The binder covers a surface of an FBD domain-containing protein from Solanoideae, whose sequence here may represent just one domain. That surface comprises a greasy N-terminal strand, the loop beyond it, and a helix mixing polar and nonpolar side chains. The starting 67-residue minibinder meets it with one strand and two helices. All structures and binding effects here are computed, and none is measured in a laboratory.

Target sequence: MILIIVFSSKLLSARIVPNGQPSTLNCLWHLYLDVNFSKMGQISNVLQLIESSPNLRKLRISVHHHGTSDNAEAILKYLDTPSCLEQPLDKLEHVAINSFSSSKTELLFVKLLLSHTPSLLKMCIDQLADIDVDIALELMRFPRASPRAELFYSRITL

Starting binder: NDELSAKIIFEEEEEGEEGEKKRQLAQEAAQLFIQLQQVFDKNGGKDSEEYKETFKQFLQKLNKIAQ

Folding the sequences together gives this model.
Amino acid sequence: MILIIVFSSKLLSARIVPNGQPSTLNCLWHLYLDVNFSKMGQISNVLQLIESSPNLRKLRISVHHHGTSDNAEAILKYLDTPSCLEQPLDKLEHVAINSFSSSKTELLFVKLLLSHTPSLLKMCIDQLADIDVDIALELMRFPRASPRAELFYSRITL
Amino acid sequence: NDELSAKIIFEEEEEGEEGEKKRQLAQEAAQLFIQLQQVFDKNGGKDSEEYKETFKQFLQKLNKIAQ
Repeated sequence: MILIIVFSSKLLSARIVPNGQPSTLNCLWHLYLDVNFSKMGQISNVLQLIESSPNLRKLRISVHHHGTSDNAEAILKYLDTPSCLEQPLDKLEHVAINSFSSSKTELLFVKLLLSHTPSLLKMCIDQLADIDVDIALELMRFPRASPRAELFYSRITL
Repeated sequence: NDELSAKIIFEEEEEGEEGEKKRQLAQEAAQLFIQLQQVFDKNGGKDSEEYKETFKQFLQKLNKIAQ
């Protein structure tokens, strides 16, 4: 399961307000995604969808760990490319990332989000494995476009 | 790719003909999202015209649901 889009009652309110751009999802406020970070195409599609959603307030990503894998170095190179996310996500306030595994790809995606979310209030990252202090320090050192953003990194109890 | 899947869920389930129309549109949008991943792999990126057109169709489908 890779993509979950949640339509809410607030979506109906956005439909009443005229928008000037049919190439954007002005009505999308909450987005829930199941993403395999070993697949460059899934990462790119997520970034394109997020960038096309200027009113997005809440993003939840569940990390998907099954399936075939692309070359990790190619994915990392792609994520370093300026064109992968060109526009800031000006209204995004809450991000949740579930089933985090601390892979290099996942860390770079978090870094990209933190640098492009000037209104972020809270990012919650959870994982099944025990907390790695070095990963926690790395996450906390990432530059934040939102100086007031709070970052939480925790372990899920099964 | 044998791991490609997509699913679109409604926070509130709508009954009757309007709800069925929205669910059909959601299935079509989910299929376009799967196609986006395939087109990305085929063309080696998001800069191809095929990817841009497929993404445009996906957005148009989602906007139709919102109407």

Every mutation is in the binder, and each variant is built from and compared with the incumbent, the best design so far.

## Variant 1

Binder Ser5 hydrogen-bonds to the backbone of target Met1 and Ile2, while Phe58 and Ile65 rest against target Leu49 and Phe7. Do S5R, F58W and I65L tighten or loosen the modelled complex?

Result: They loosen it, leaving its arrangement uncertain. Larger side chains at 5 and 58 may crowd the interface, but no mutation is isolated.

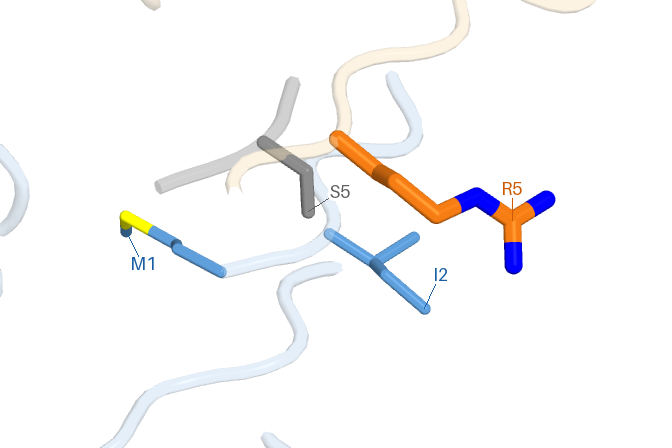
S5R beside target Met1 and Ile2, with the old side chain gray, the new one orange and target residues blue. Only one of the repeated predictions is pictured each time, with dashes for its possible hydrogen bonds; only those that persist from model to model count as bonds in the text.

## Variant 2

Binder Glu53 has no lasting contact, Leu59 meets target Ser23, Leu25 and Ser52, and Asn63 hydrogen-bonds to the target backbone at Pro22 and Thr24. What is the predicted net effect of E53K, L59Q and N63E?

Result: Essentially none, so the incumbent stays. Gln59 gives up target Ser52 but bonds to the Ser23 backbone, while Glu63 merely leans on Pro22. The strands gain hydrogen bonds, and binder Lys46 loses one. These changes may cancel.

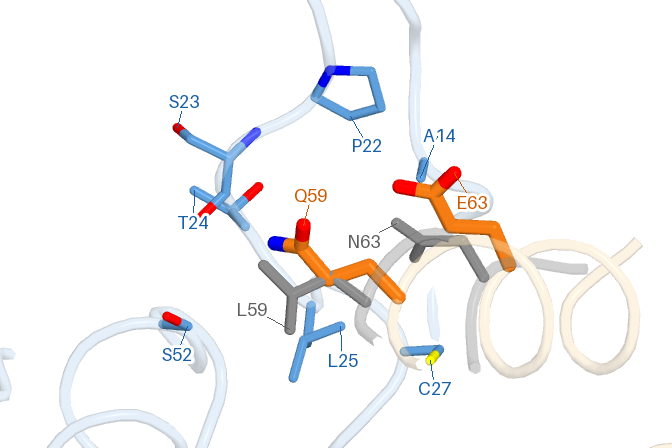
L59Q and N63E with target Pro22, Ser23, Thr24, Leu25 and Ser52.

## Variant 3

Binder Ala66 sits against target Cys27. Is A66V expected to bind better or worse than the incumbent?

Result: About the same, and it is not kept. Valine touches the same cysteine, so the extra bulk apparently fits without finding another partner.

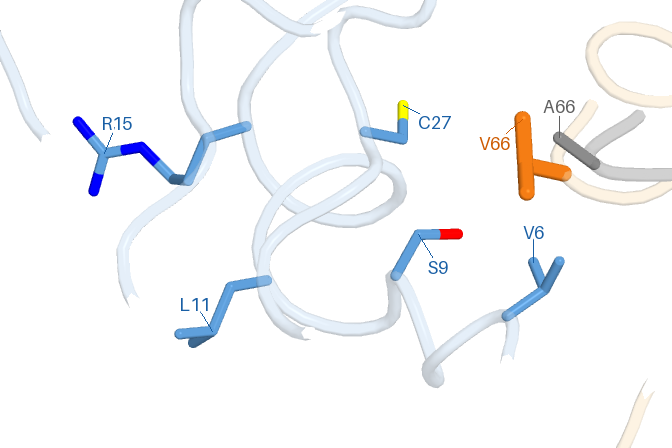
A66V near target Cys27 and Leu11.

## Variant 4

Binder Tyr51 hydrogen-bonds to Asn45 on the target helix. Does Y51F gain or lose predicted affinity?

Result: It loses affinity, and the binder can no longer be placed reliably. Only a hydroxyl is removed, which suggests that its bond to target Asn45 helps anchor the binder.

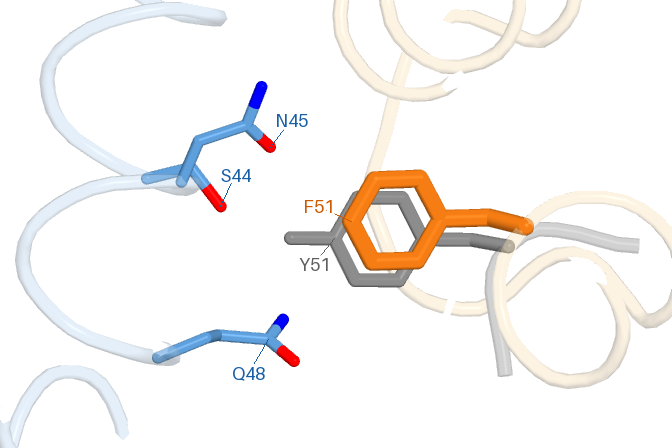
Y51F beside target Ser44, Asn45 and Gln48.

## Variant 5

Binder Ile9 contacts target Ile4 and pairs with the Ile5 backbone. Asp2 grazes target Thr68, Glu12 grazes target Phe7 and Ser9, and Glu3 has no regular partner. Is D2N, E3M, I9L, E12I predicted to be the better binder?

Result: No, it is predicted to be far worse, with no dependable placement. Leucine favors strands less than isoleucine does, but removing three negative charges could also matter.

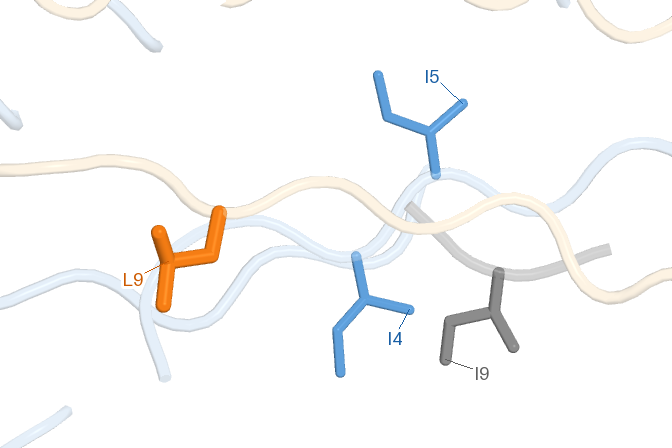
I9L overlaid on the earlier pose, with target Ile4 and Ile5.

## Variant 6

Binder Leu36 meets target Asn45, and Phe55 meets target Gln48 and Ser52. Lys46 reaches target Gln48 and the Ser83 backbone, and Asn63 bonds to the target loop. Do L36Y, K46H, F55V and N63M tighten or loosen the modelled complex?

Result: They loosen it greatly, and the docking becomes unclear. Lost hydrogen bonds and a poorer fit against the target helix are both plausible causes.

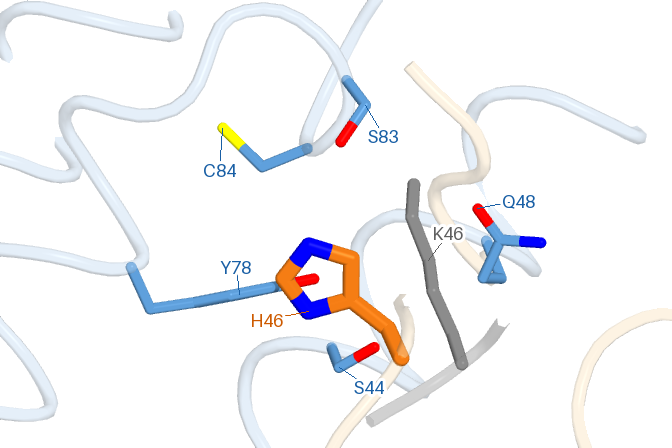
K46H overlaid on the earlier pose, with target Gln48, Tyr78 and Ser83.

## Variant 7

Binder Leu4 and Asp41 only brush target Gln42 and Gly41, respectively, while Leu36 lies against target Asn45. What is the predicted net effect of L4I, L36I and D41L?

Result: A loss in binding, with no settled arrangement. Isoleucine's branching may suit the binder helix poorly at 36, though the contacts cannot establish a cause.

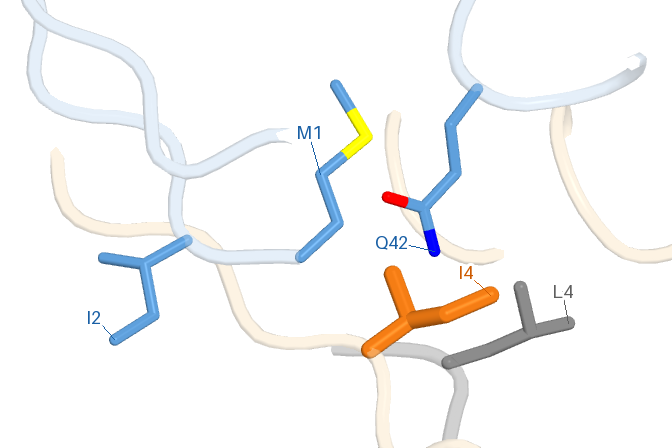
L4I near target Met1, Ile2 and Gln42.

## Variant 8

Binder Lys7 pairs with the backbone of target Leu3 and Ile4, Ile65 touches target Phe7, and neither terminal residue holds a contact. Is N1Y, K7Y, I65F, Q67P expected to bind better or worse?

Result: Worse, and its position is uncertain. Both losing substitutions at 65 come with other mutations, so that site's role remains open.

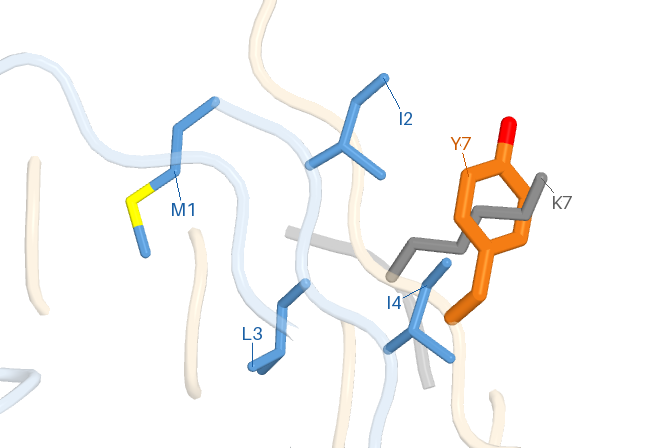
K7Y alongside target Met1 through Ile4.

## Variant 9

Binder Leu4 grazes target Gln42, Ser5 bonds to the target strand, Phe33 meets target Leu3 and Asn45, and Asn63 bonds to the target loop. Does L4E, S5T, F33A, N63E gain or lose predicted affinity?

Result: Neither, so the incumbent remains. The binder shifts, with Thr5 pairing with target Ile2, Glu63 meeting target Leu25, and Ala33 just skimming the surface. The new position may compensate for the missing ring.

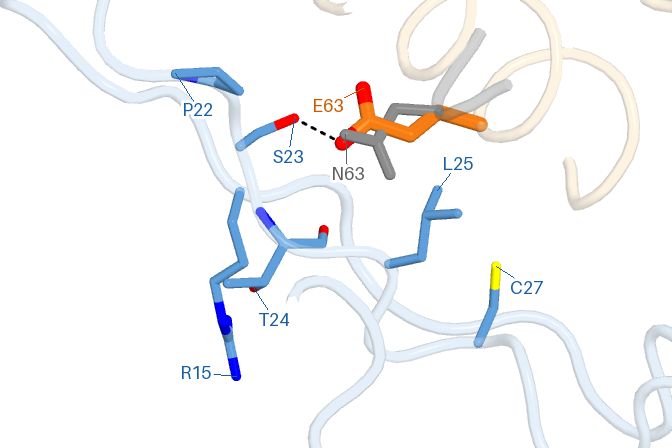
N63E beside target Pro22, Thr24 and Leu25.

## Variant 10

Binder Lys22 has no lasting contact, and Gln37 brushes target Ile2, Gln42 and Asn45. Tyr51 bonds to target Asn45, and Asn63 to the target loop. Is K22I, Q37Y, Y51F, N63S predicted to be the better binder?

Result: No, it is predicted to be much worse, without a reliable docking. Y51F is harmful alone, and the other mutations probably deepen the loss.

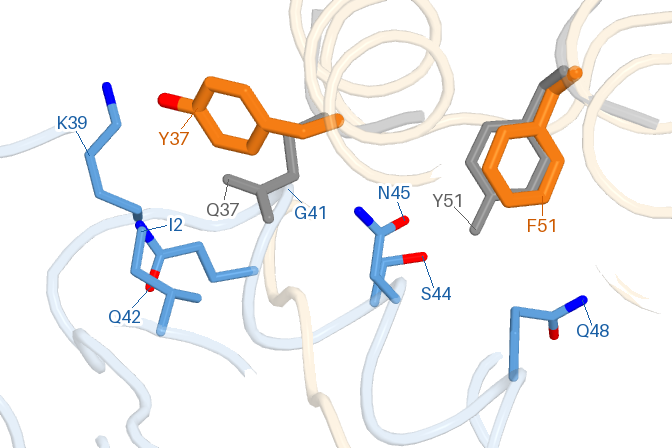
Y51F and Q37Y overlaid on the earlier pose, with target Gln42, Asn45 and Gln48.

## Variant 11

Binder Phe33, in the first helix, touches Leu3 on the target strand and Asn45 on the target helix. Does F33W tighten or loosen the modelled complex?

Result: It tightens it greatly and becomes the incumbent. Tryptophan keeps both partners and adds target Ile5 and Leu49, probably filling nonpolar space that phenylalanine leaves open. Binder Gln37 gains contacts with target Gly41 and Gln42, while Phe58 loses its contact with target Leu49.

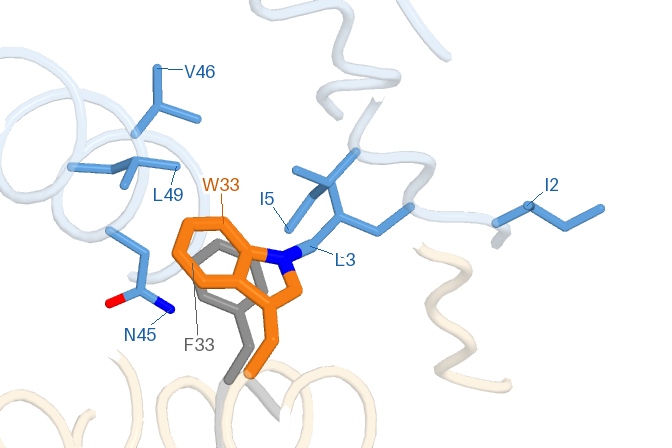
F33W among target Leu3, Ile5, Asn45 and Leu49.

## Variant 12

Binder Lys7 and Ile9 now pair with the target backbone at Leu3, Ile5 and Phe7. Glu11 hydrogen-bonds to target Ser8 and His30, and Gln60 has no regular partner. What is the predicted net effect of K7E, I9Y, E11D and Q60S?

Result: A gain in binding, and all four carry forward. Asp11 meets target Phe7, but Glu7 and Tyr9 only skim the target strand. Binder Gln37 loses its new contacts, and Asp41 approaches the like-charged target Asp70. These contacts do not explain the improvement.

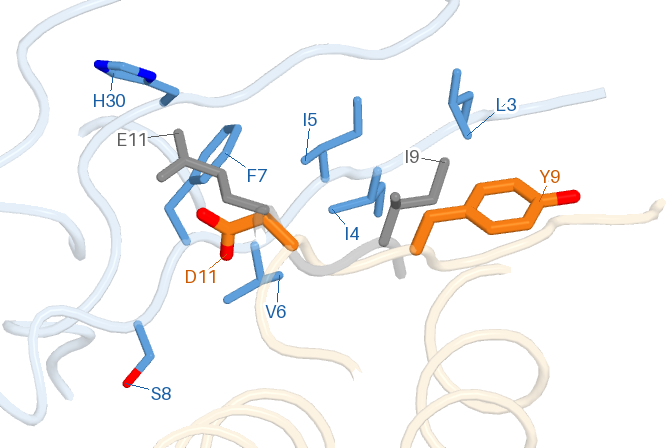
E11D and I9Y with target Ile4, Phe7, Ser8 and His30.

## Variant 13

In this incumbent, binder Phe58 again rests against target Leu49. Is F58H expected to bind better or worse?

Result: Far worse, and the placement becomes unreliable. A smaller, polar ring likely suits the leucine poorly. The earlier loss involving F58W hints that shape also matters, although other mutations accompany it.

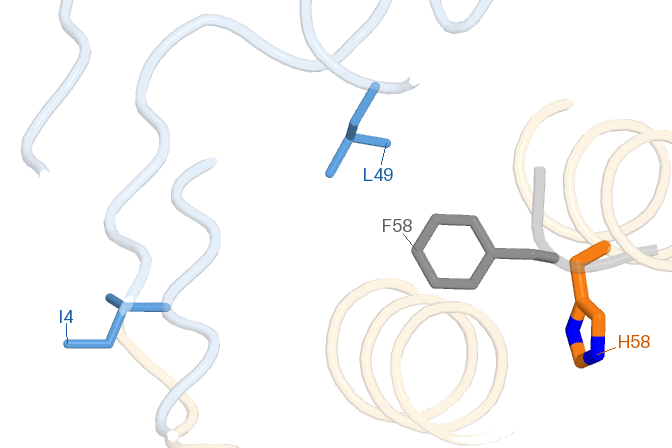
F58H near target Ile4 and Leu49.

## Variant 14

Binder Phe10 grazes target Ile5, while Gln31 and Lys56 hold no contacts. Does F10Y, Q31L, K56Q gain or lose predicted affinity?

Result: It gains affinity and becomes the incumbent. The binder shifts, bringing Tyr10 to target Met1, Leu31 to target Leu12 and Ala14, and Gln56 to target Gln21. Binder Ser5 and Glu7 now pair with target Ser8 and Val6, implying a strand direction opposite to the starting one. The new pairing and nonpolar contacts may both help, but no single mutation can be credited.

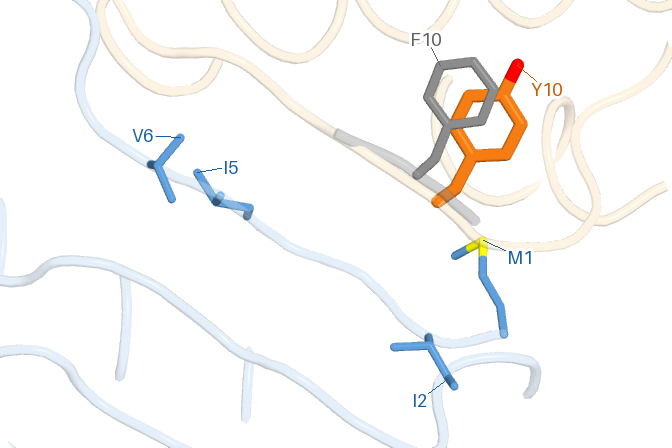
F10Y with target Met1, Ile2 and Ile5.

## Variant 15

Binder Tyr9 meets target Ile4 and Val6, and Leu31 meets target Leu12 and Ala14. Trp33 contacts target Ile5, Leu33, Asn45 and Leu49, while Lys61 brushes the target loop. Is Y9I, L31Q, W33L, K61A predicted to be the better binder?

Result: No, it is predicted to be far worse. The binder shifts, its Ile9 pairs with target Ile5, and the backbone bonds from Ser5 and Glu7 vanish. Gln31 and Ala61 find no steady partners, and the binder's Leu33 reaches only target Leu3 and Asn45. Losing tryptophan's reach probably contributes.

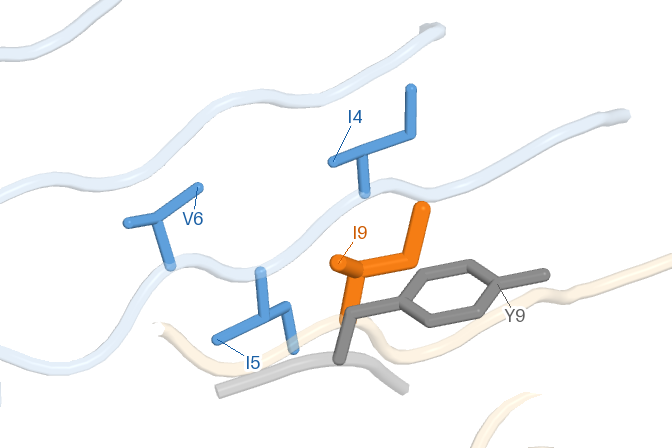
Y9I beside target Ile4, Ile5 and Val6.

## Variant 16

Binder Phe40 covers target Met40, Gly41 and Ser44. Tyr51 engages target Asn45 and Gln48, and Phe55 meets target Gln48, Leu49 and Ser52. Do F40A, Y51D and F55L tighten or loosen the modelled complex?

Result: They loosen it greatly, leaving no trustworthy arrangement. Three rings leave the target helix at once, and aspartate is probably too short to replace the tyrosine's bond.

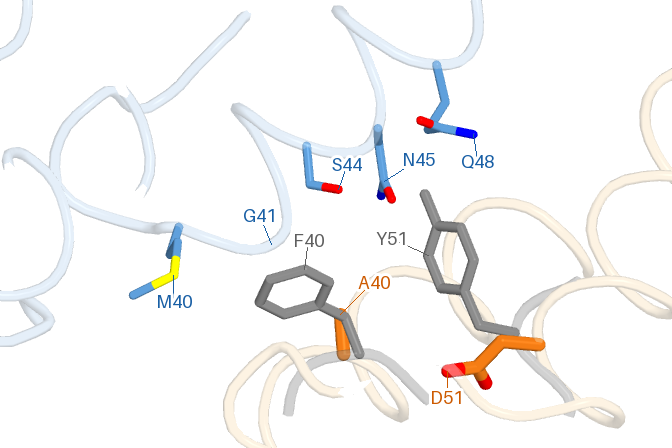
F40A and Y51D overlaid on the earlier pose, with target Met40, Gly41, Ser44, Asn45 and Gln48.

## What the target favors

Variant 14 is the overall best, predicted to bind far better than the start. It carries K7E, I9Y, F10Y, E11D, Q31L, F33W, K56Q and Q60S.

Final binder: NDELSAEIYYDEEEEGEEGEKKRQLAQEAALLWIQLQQVFDKNGGKDSEEYKETFQQFLSKLNKIAQ

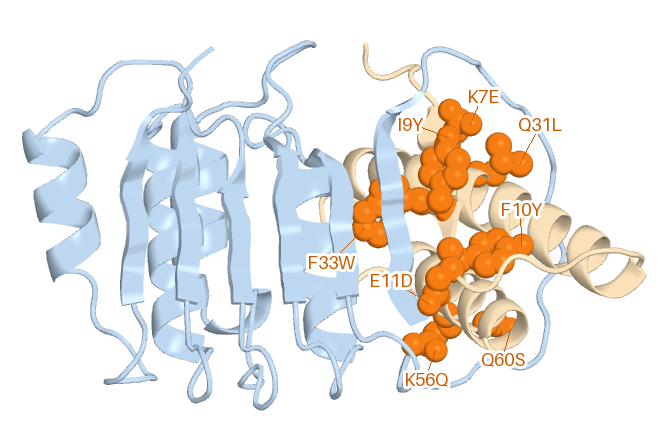
The final complex, with the target pale blue, the binder pale orange and the changed side chains as orange spheres.

The predictions favor a large aromatic at binder position 33, between the target's strand and helix, a hydroxyl-bearing ring at 51 for target Asn45, and a nonpolar ring at 58 against target Leu49. Single mutations support all three. Grouped mutations suggest keeping Phe40 and Phe55 on the target helix, Leu31 against target Leu12 and Ala14, and a strand that pairs with the target's exposed backbone.

Binder positions 59, 63 and 66 appear more forgiving, at least in the starting design. The predictions argue against removing the Tyr51 hydroxyl, putting histidine at 58, or shrinking several of the rings that cover the target helix.